# Fitting a nanobody to the strand and helix face of a CTP pyrophosphohydrolase

A surface that mixes exposed backbone, greasy side chains and charged groups asks a binder to satisfy hydrogen bonds and cover nonpolar patches at the same time. The target, a CTP pyrophosphohydrolase from an unclassified Lachnospiraceae bacterium, posed this problem where a strand lay beside a helix. All structures and outcomes here were computed, and none was measured.

Target sequence: MESWDFNESNAMEQWDIFDKNRKKLNYTKPRKSNLEEGEYHLVVRIWIVDDKGNILLSKRNPSKRGGGLWECTGGSVLSGETTEQAVVREVKEELGIELDIAQGNVVMSERRDGHHDFYDIWLFRKNIRLDEIVFDKNEVIDVKWVTIEQYKKMFDNNEVMPTLGFFIEIYEKFISSIS

Starting nanobody: QVQLQESGGGLVQAGGSLRLSCAASGGTRSIIYMAWFRQAPGKAREFAAGINTVFGSTDYEDSVKGRFTISRDNAKNTMYLQMNSLKPEDTAVYYCAARGTYIYDQRIKPEEYEYWGKGTQVTVSS

Predicted starting complex, target first:
């Protein structure tokens, strides 16, 4: 038997496909497929804030698009998993951290027509020691906690992925809010 | 508490225009999404237009697309609905609504909104 001819790395991850109203359609498409007008997949972005209000950031591997910039964990929801399952999986894969879904919530979910996705913004409250983090060095080369003031300065200095400035307003609404 | 106050309603002839305002006060920093709902006589309250206060994205019910424009003045904490080419079927009480989270597929569900104004009457005569 030529078991070496069968390579599990050739399996294609699949996306469940949704319509403009976030109703699941009856087919999937391979990851990174070009989606048609009216077709969407699900994407999660995961922010982690500790008890002191510090924000966990991870630095992209320089070999990737946007390499060397700071961000938070994100990724696509795969076929057959819920967004909750995808959040837990993505953080485990990138940072080696086991999230408890009860410690977080979706705080914003937007349809992005130009990206062909529904973009779910998750906010978790969790204390994590940096020595507990075991990151995937193909994806992430560094991690740190920053204050909101440091985050603002980093964003103004082009040290953060440019698409993530919106978190300043999310932080103000959900962490800094007096209610 | 967040308080919402609508103004700008009234009587207008078909083909005319009105601009509604919704002034927000109180803990308005907690608001992520604002919307206009309308309730015609004998009908359920339905979504007309909404705006995401973080991304600035807008959405419209199909029957008002191209005729209504929602906008927001962040400095004044005021949302507007410019209503052009009005039709008799636009006659309704218009309600301003706001919520502290935004989930795209819940935007049309009145039960998902935490804060409501008292409404303003719009009457479009033929």
């Amino acid at each position: 038997m030529e078991s070496w001819d069968f390579n599990e790395s050739n399996a294609m991850e699949q996306w469940d496909i949704f319509d403009k109203n976030r109703k699941k359609l009856n087919y999937t498409k391979p990851r990174k497929s070009n989606l048609e007008e009216g077709e969407y997949h699900l994407v999660v972005r995961i922010w982690i804030v500790d008890d002191k209000g510090n924000i966990l950031l991870s630095k992209r591997n320089p070999s990737k698009r946007g390499g060397g910039l700071w961000e938070c964990t994100g990724g696509s929801v795969l076929s057959g998993e819920t967004t909750e399952q995808a959040v837990v999986r993505e953080v485990k894969e990138e940072l080696g951290i086991e999230l408890d879904i009860a410690q977080g919530n979706v705080v914003m979910s937007e349809r992005r027509d130009g990206h062909h996705d529904f973009y779910d913004i998750w906010l978790f409250r969790k204390n994590i020691r940096l020595d507990e983090i075991v990151f995937d060095k193909n994806e992430v080369i560094d991690v740190k906690w920053v204050t909101i003031e440091q985050y603002k300065k980093m964003f103004d200095n082009n040290e953060v992925m440019p698409t993530l400035g919106f978190f300043i307003e999310i932080y103000e609404k959900f962490i800094s809010s007096i209610s | 508490q967040v308080q919402l106050q609508e103004s700008g309603g009234g009587l207008v002839q078909a083909g005319g225009s009105l601009r509604l305002s919704c002034a927000a006060s109180g803990g308005t920093r907690s608001i992520i999404y604002m919307a206009w709902f309308r309730q015609a006589p004998g009908k359920a309250r339905e979504f007309a237009a909404g705006i995401n206060t973080v991304f600035g994205s807008t959405d419209y019910e199909d029957s008002v697309k191209g005729r209504f424009t929602i906008s927001r003045d962040n400095a004044k904490n005021t949302m507007y609905l410019q209503m052009n080419s009005l039709k008799p079927e636009d006659t309704a009480v218009y309600y301003c609504a706001a919520r502290g989270t935004y989930i795209y597929d819940q935007r049309i569900k009145p039960e998902e909104y935490e804060y409501w104004g008292k409404g303003t009457q719009v009457t479009v005569s033929s």

Residues are numbered sequentially along each chain, without an antibody numbering scheme. At the start, the nanobody's CDR3 loop paired with the target strand at Ser109, CDR2 lay over Met108 and Glu110, and CDR1 met the helix at Lys173 and Phe174. Each variant was compared with its parent, the best design up to that point.

## Thr101Arg

Thr101Arg was flagged for a large predicted loss of affinity. In the parent, this CDR3 threonine rested against the target's Phe174, whereas the variant had no reliable bound model. A long, charged side chain probably suited that nonpolar spot poorly, and the parent was kept.

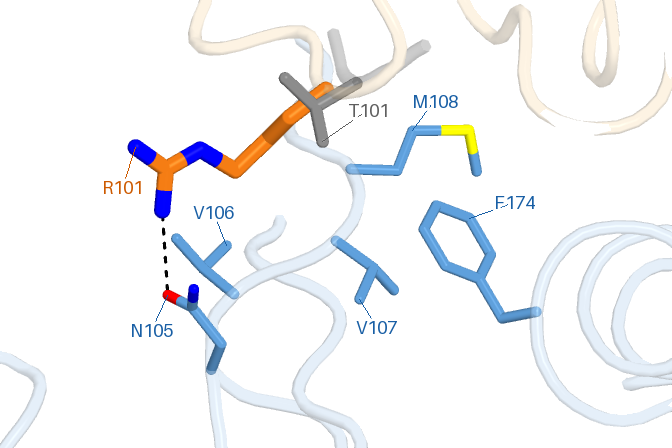
Thr101Arg near target Val107, Met108 and Phe174, with the old side chain in gray, the new one in orange and target residues in blue. These views use one predicted model apiece and draw its polar contacts as dashes; some don't hold up in repeat predictions, and the text doesn't count them.

## Ile31Thr/Val54Gly/Tyr104Glu

When Ile31Thr/Val54Gly/Tyr104Glu was tried, modelled binding dropped sharply. The parent's Ile31 had made a backbone hydrogen bond to target Lys173, Val54 had covered Met108, and Tyr104 had lain against Arg111 and Phe118. The variant could not be placed with confidence and was discarded. Lost nonpolar surface was a plausible cause, but no single mutation could be blamed.

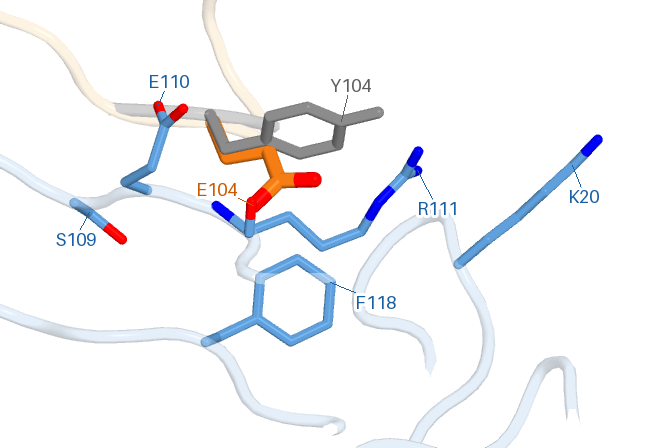
Tyr104Glu, superimposed on the parent's pose, near target Ser109, Glu110, Arg111 and Phe118.

## Asp59His

With Asp59His in place, the binder was predicted to outperform its parent. The CDR2 aspartate had made no lasting contact, but histidine hydrogen-bonded to target Glu110, and the binder's Asn52 gained a bond to the same residue. Exchanging a negative charge for a donor near a carboxylate likely explained the gain. This variant became the parent.

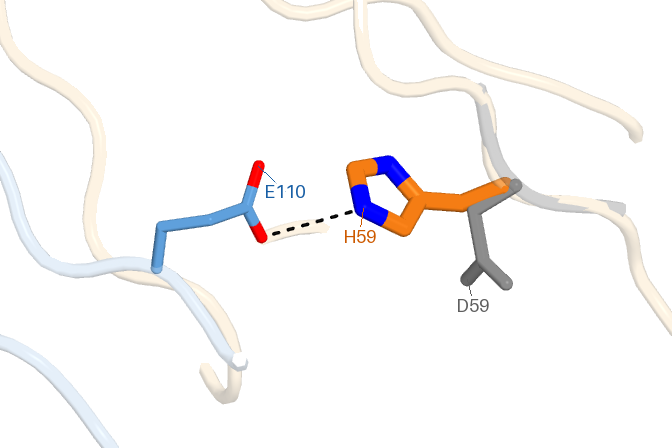
Asp59His beside target Glu110.

## Tyr102Val

The prediction for Tyr102Val was a large loss of affinity, and it was rejected. The CDR3 tyrosine had lain along target Met108, Ser109 and Glu110, bonding to the Ser109 backbone and to Glu110. Valine touched only Val107. The binder's Ile103 also lost its packing and Tyr104 its backbone bond to Ser109, suggesting that the ring held the whole segment against the strand.

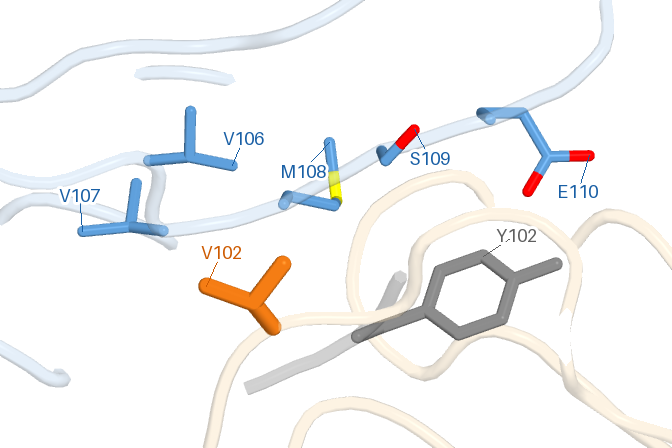
Tyr102Val along target Val106 to Glu110.

## Tyr102Asp

Tyr102Asp was tried, and computed binding fell steeply. The tyrosine's strand contacts gave way to no dependable pose. Aspartate removed the ring and would have put a negative charge near target Glu110, either of which could have hurt. Tyrosine stayed.

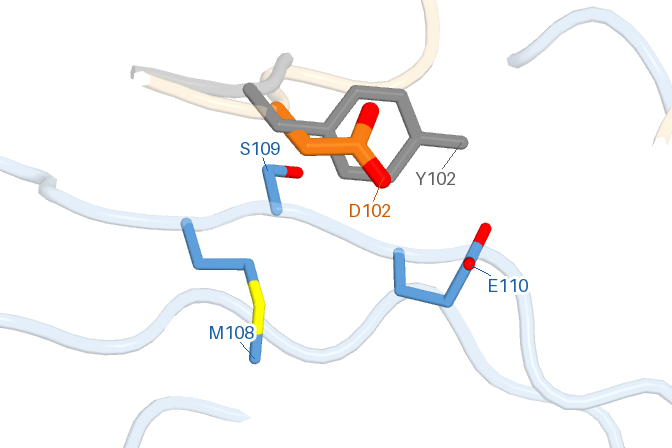
Tyr102Asp, overlaid on the parent's pose, beside target Met108, Ser109 and Glu110.

## Arg29Lys/Asn52Ser/Val54Thr

Carrying Arg29Lys/Asn52Ser/Val54Thr, the binder fell far short of its parent in predicted affinity. In the parent's model, Arg29 formed a salt bridge with target Glu172, which lysine only grazed. Ser52 lost asparagine's bond to Glu110, and Thr54 retained Met108 but not Phe166 or Ile170. The binder's His59 also released Glu110, and its Phe55 left Tyr119. The damage could not be apportioned, and all three mutations were dropped.

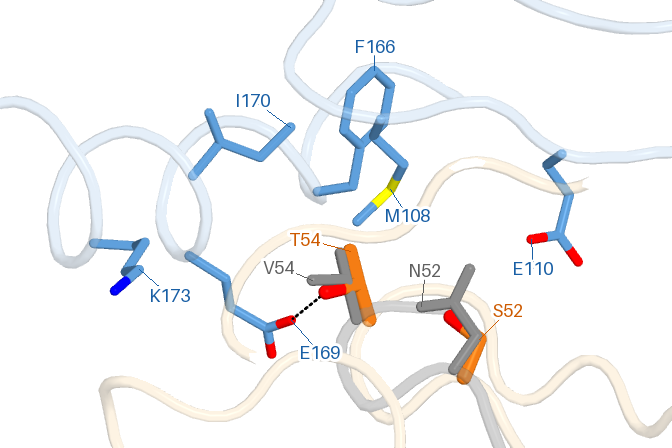
Val54Thr and Asn52Ser near target Met108, Glu110, Phe166 and Ile170.

## Val54His

Val54His drew a forecast of much weaker binding. Valine had nestled among target Met108, Phe166 and Ile170, between strand and helix, while histidine yielded no credible complex. The imidazole was probably too large and polar for this hollow, and valine was retained.

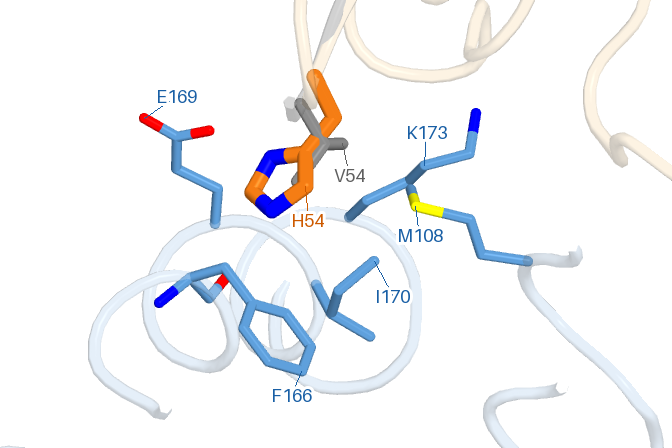
Val54His among target Met108, Phe166, Glu169, Ile170 and Lys173.

## Thr53Glu

On trying Thr53Glu, modelled binding rose. Both the old and the new CDR2 side chain merely brushed target Glu169 and Lys173, so the contacts did not explain the result. Attraction to the lysine was conceivable, but no salt bridge appeared. The mutation was carried forward.

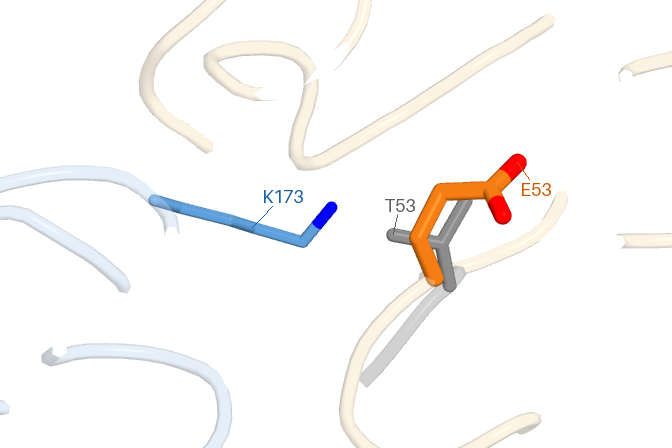
Thr53Glu near target Lys173.

## Asn52Tyr/Val54Thr/Tyr102Ser

With Asn52Tyr/Val54Thr/Tyr102Ser, the binder was predicted to lag far behind its parent. The mutations altered a hydrogen-bond partner of target Glu110, the valine in the hollow and the ring on the strand, whose residue by now made backbone bonds to both Val107 and Ser109. No trustworthy pose emerged. Any of the three could have been responsible, and none was kept.

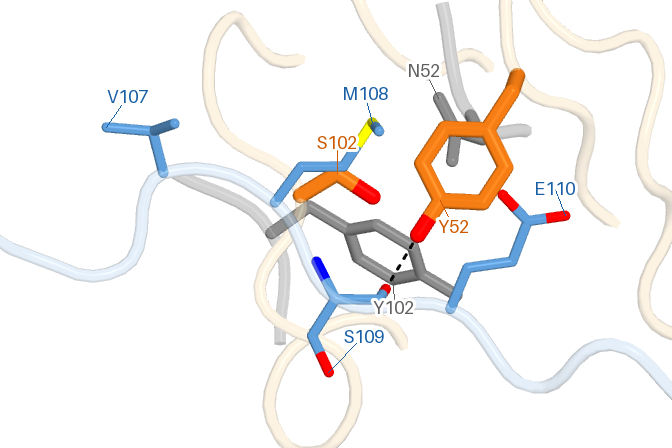
Tyr102Ser and Asn52Tyr near target Val107 to Glu110.

## Tyr102Phe

Tyr102Phe registered as roughly neutral for predicted affinity. Phenylalanine preserved both backbone bonds and the packing on target Met108, Ser109 and Glu110, giving up only the hydrogen bond to Glu110. Set beside the valine and aspartate results, this implied that the ring mattered more than its hydroxyl. The parent was unchanged.

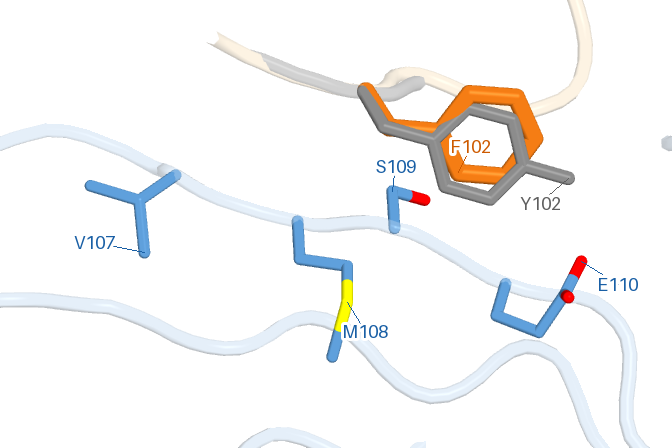
Tyr102Phe along target Val107 to Glu110.

## Arg29Ser/Tyr102Phe/Asp105Glu

Arg29Ser/Tyr102Phe/Asp105Glu was tried, and computed binding held about steady. In this parent Arg29 only skimmed the target helix, as did its serine replacement, and Phe102 behaved as before. The longer Glu105 turned a simple contact with target Arg22 into a salt bridge, perhaps too exposed to water to count for much. The variant was not adopted.

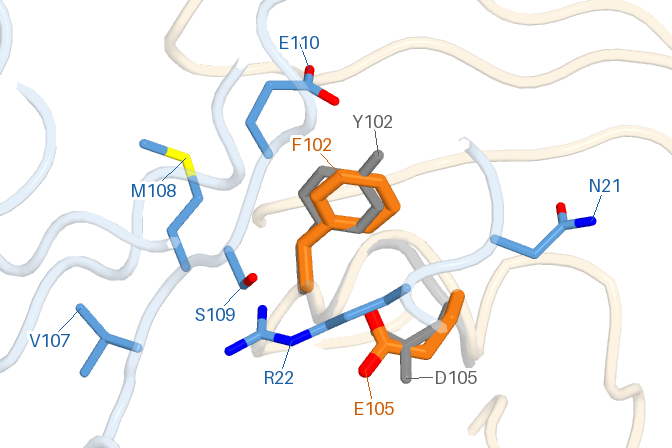
Tyr102Phe and Asp105Glu with target Arg22 and Val107 to Glu110.

## Phe55Ser

With Phe55Ser in place, the binder was expected to bind far less well than its parent. The CDR2 phenylalanine had spanned target Met108, Glu110, Tyr119 and Phe166, and the serine variant found no convincing position on the target. A small polar group presumably could not cover that broad, partly aromatic patch. Phenylalanine remained.

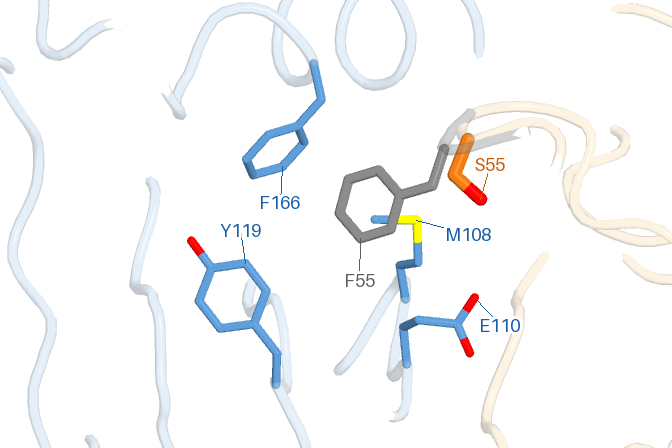
Phe55Ser against target Met108, Glu110, Tyr119 and Phe166.

## Ile31Phe/Thr101Ile/Tyr104Phe

Ile31Phe/Thr101Ile/Tyr104Phe was flagged for a predicted gain in affinity and became the parent. Phe31 kept the backbone bond to target Lys173, and Ile101 met Val107 and Phe174 as threonine had. Phe104 lost tyrosine's hydrogen bond to Arg111 but preserved its packing and its backbone bond to Ser109. A greasier residue at position 101 would fit both this result and the arginine one, although no mutation was isolated and the contacts revealed no new partner.

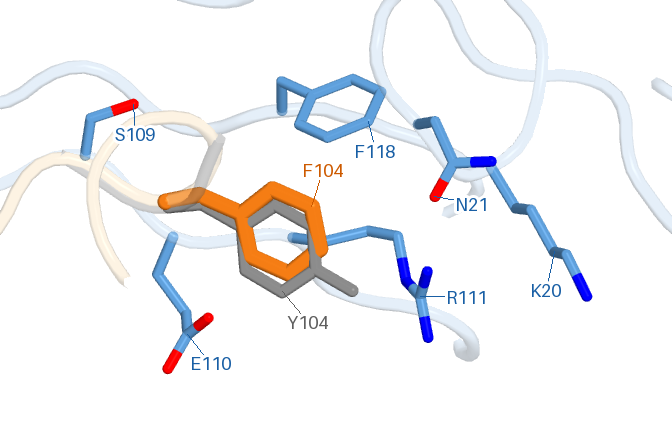
Tyr104Phe beside target Ser109, Glu110, Arg111 and Phe118.

## His59Lys

When His59Lys was tried, modelled binding declined severely. Histidine had hydrogen-bonded to target Glu110, whereas lysine left the complex without a well-defined pose. Opposite charge was apparently not enough, and the shorter, stiffer imidazole may have placed its donor better. Histidine was kept.

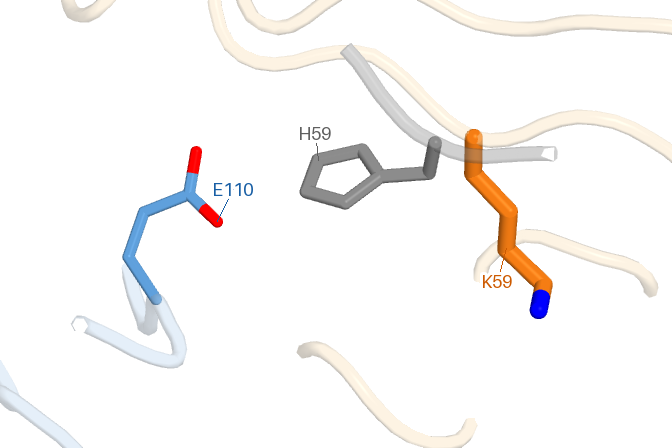
His59Lys beside target Glu110.

## Phe55Trp/Tyr102Phe/Phe104Arg

Bearing Phe55Trp/Tyr102Phe/Phe104Arg, the binder was predicted to perform far below its parent and was set aside. Trp55 additionally reached target Ile121, and Arg104 formed a salt bridge with Glu110. However, Arg104 left Phe118 and approached the like-charged Arg111, while Phe102 lost Met108 and the hydrogen bond to Glu110. The binder's Asn52 also parted from Glu110, and its Val54 from Phe166. Because Tyr102Phe alone had been neutral in an earlier parent, crowding by tryptophan and repulsion of arginine were the likelier, though unseparated, causes.

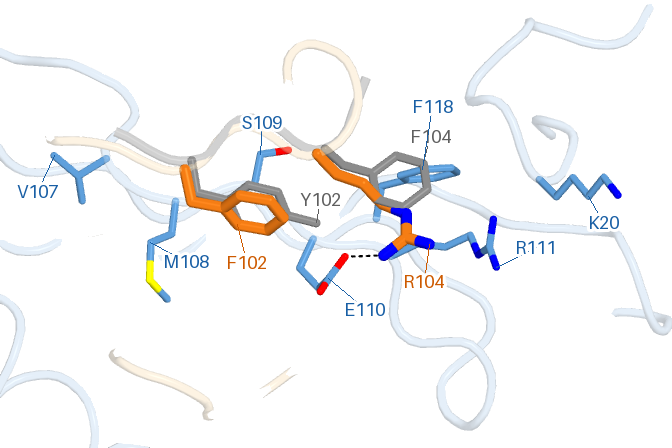
Phe104Arg and Tyr102Phe near target Met108, Glu110, Arg111 and Phe118.

## What the site asked of a binder

The best design was Ile31Phe/Thr53Glu/Asp59His/Thr101Ile/Tyr104Phe. Its interface was modelled with confidence, and it was predicted to bind far better than the starting nanobody.

Final sequence: QVQLQESGGGLVQAGGSLRLSCAASGGTRSFIYMAWFRQAPGKAREFAAGINEVFGSTHYEDSVKGRFTISRDNAKNTMYLQMNSLKPEDTAVYYCAARGIYIFDQRIKPEEYEYWGKGTQVTVSS

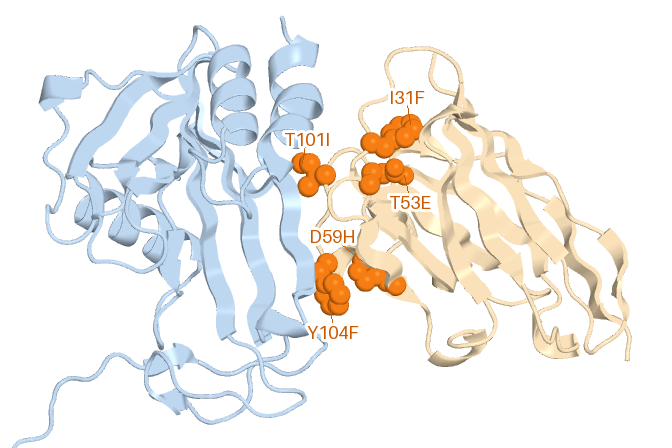
The final complex, with the target in pale blue, the binder in pale orange and side chains that differ from the start as orange spheres.

The predictions favored a CDR3 paired with the target backbone at Val107 and Ser109 and supported by an aromatic ring, tyrosine or phenylalanine, at binder position 102. In CDR2 they favored compact, nonpolar Val54 in the hollow by target Met108, Phe166 and Ile170, with Phe55 covering the adjoining patch. Target Glu110 was best served by the binder's Asn52, Ser57 and His59 as hydrogen-bond partners. Glu53 was preferred for unclear reasons, and Phe31, Ile101 and Phe104 were supported only as a set.

The changes to avoid, by these predictions, were small residues at binder positions 55 and 102, histidine at 54, arginine at 101 and lysine at 59. Charged residues at 104 were also suspect, though tested only in combination. Neither variant that added a salt bridge improved on its parent, so the models favored preserving strand pairing and close nonpolar fit over adding charge pairs.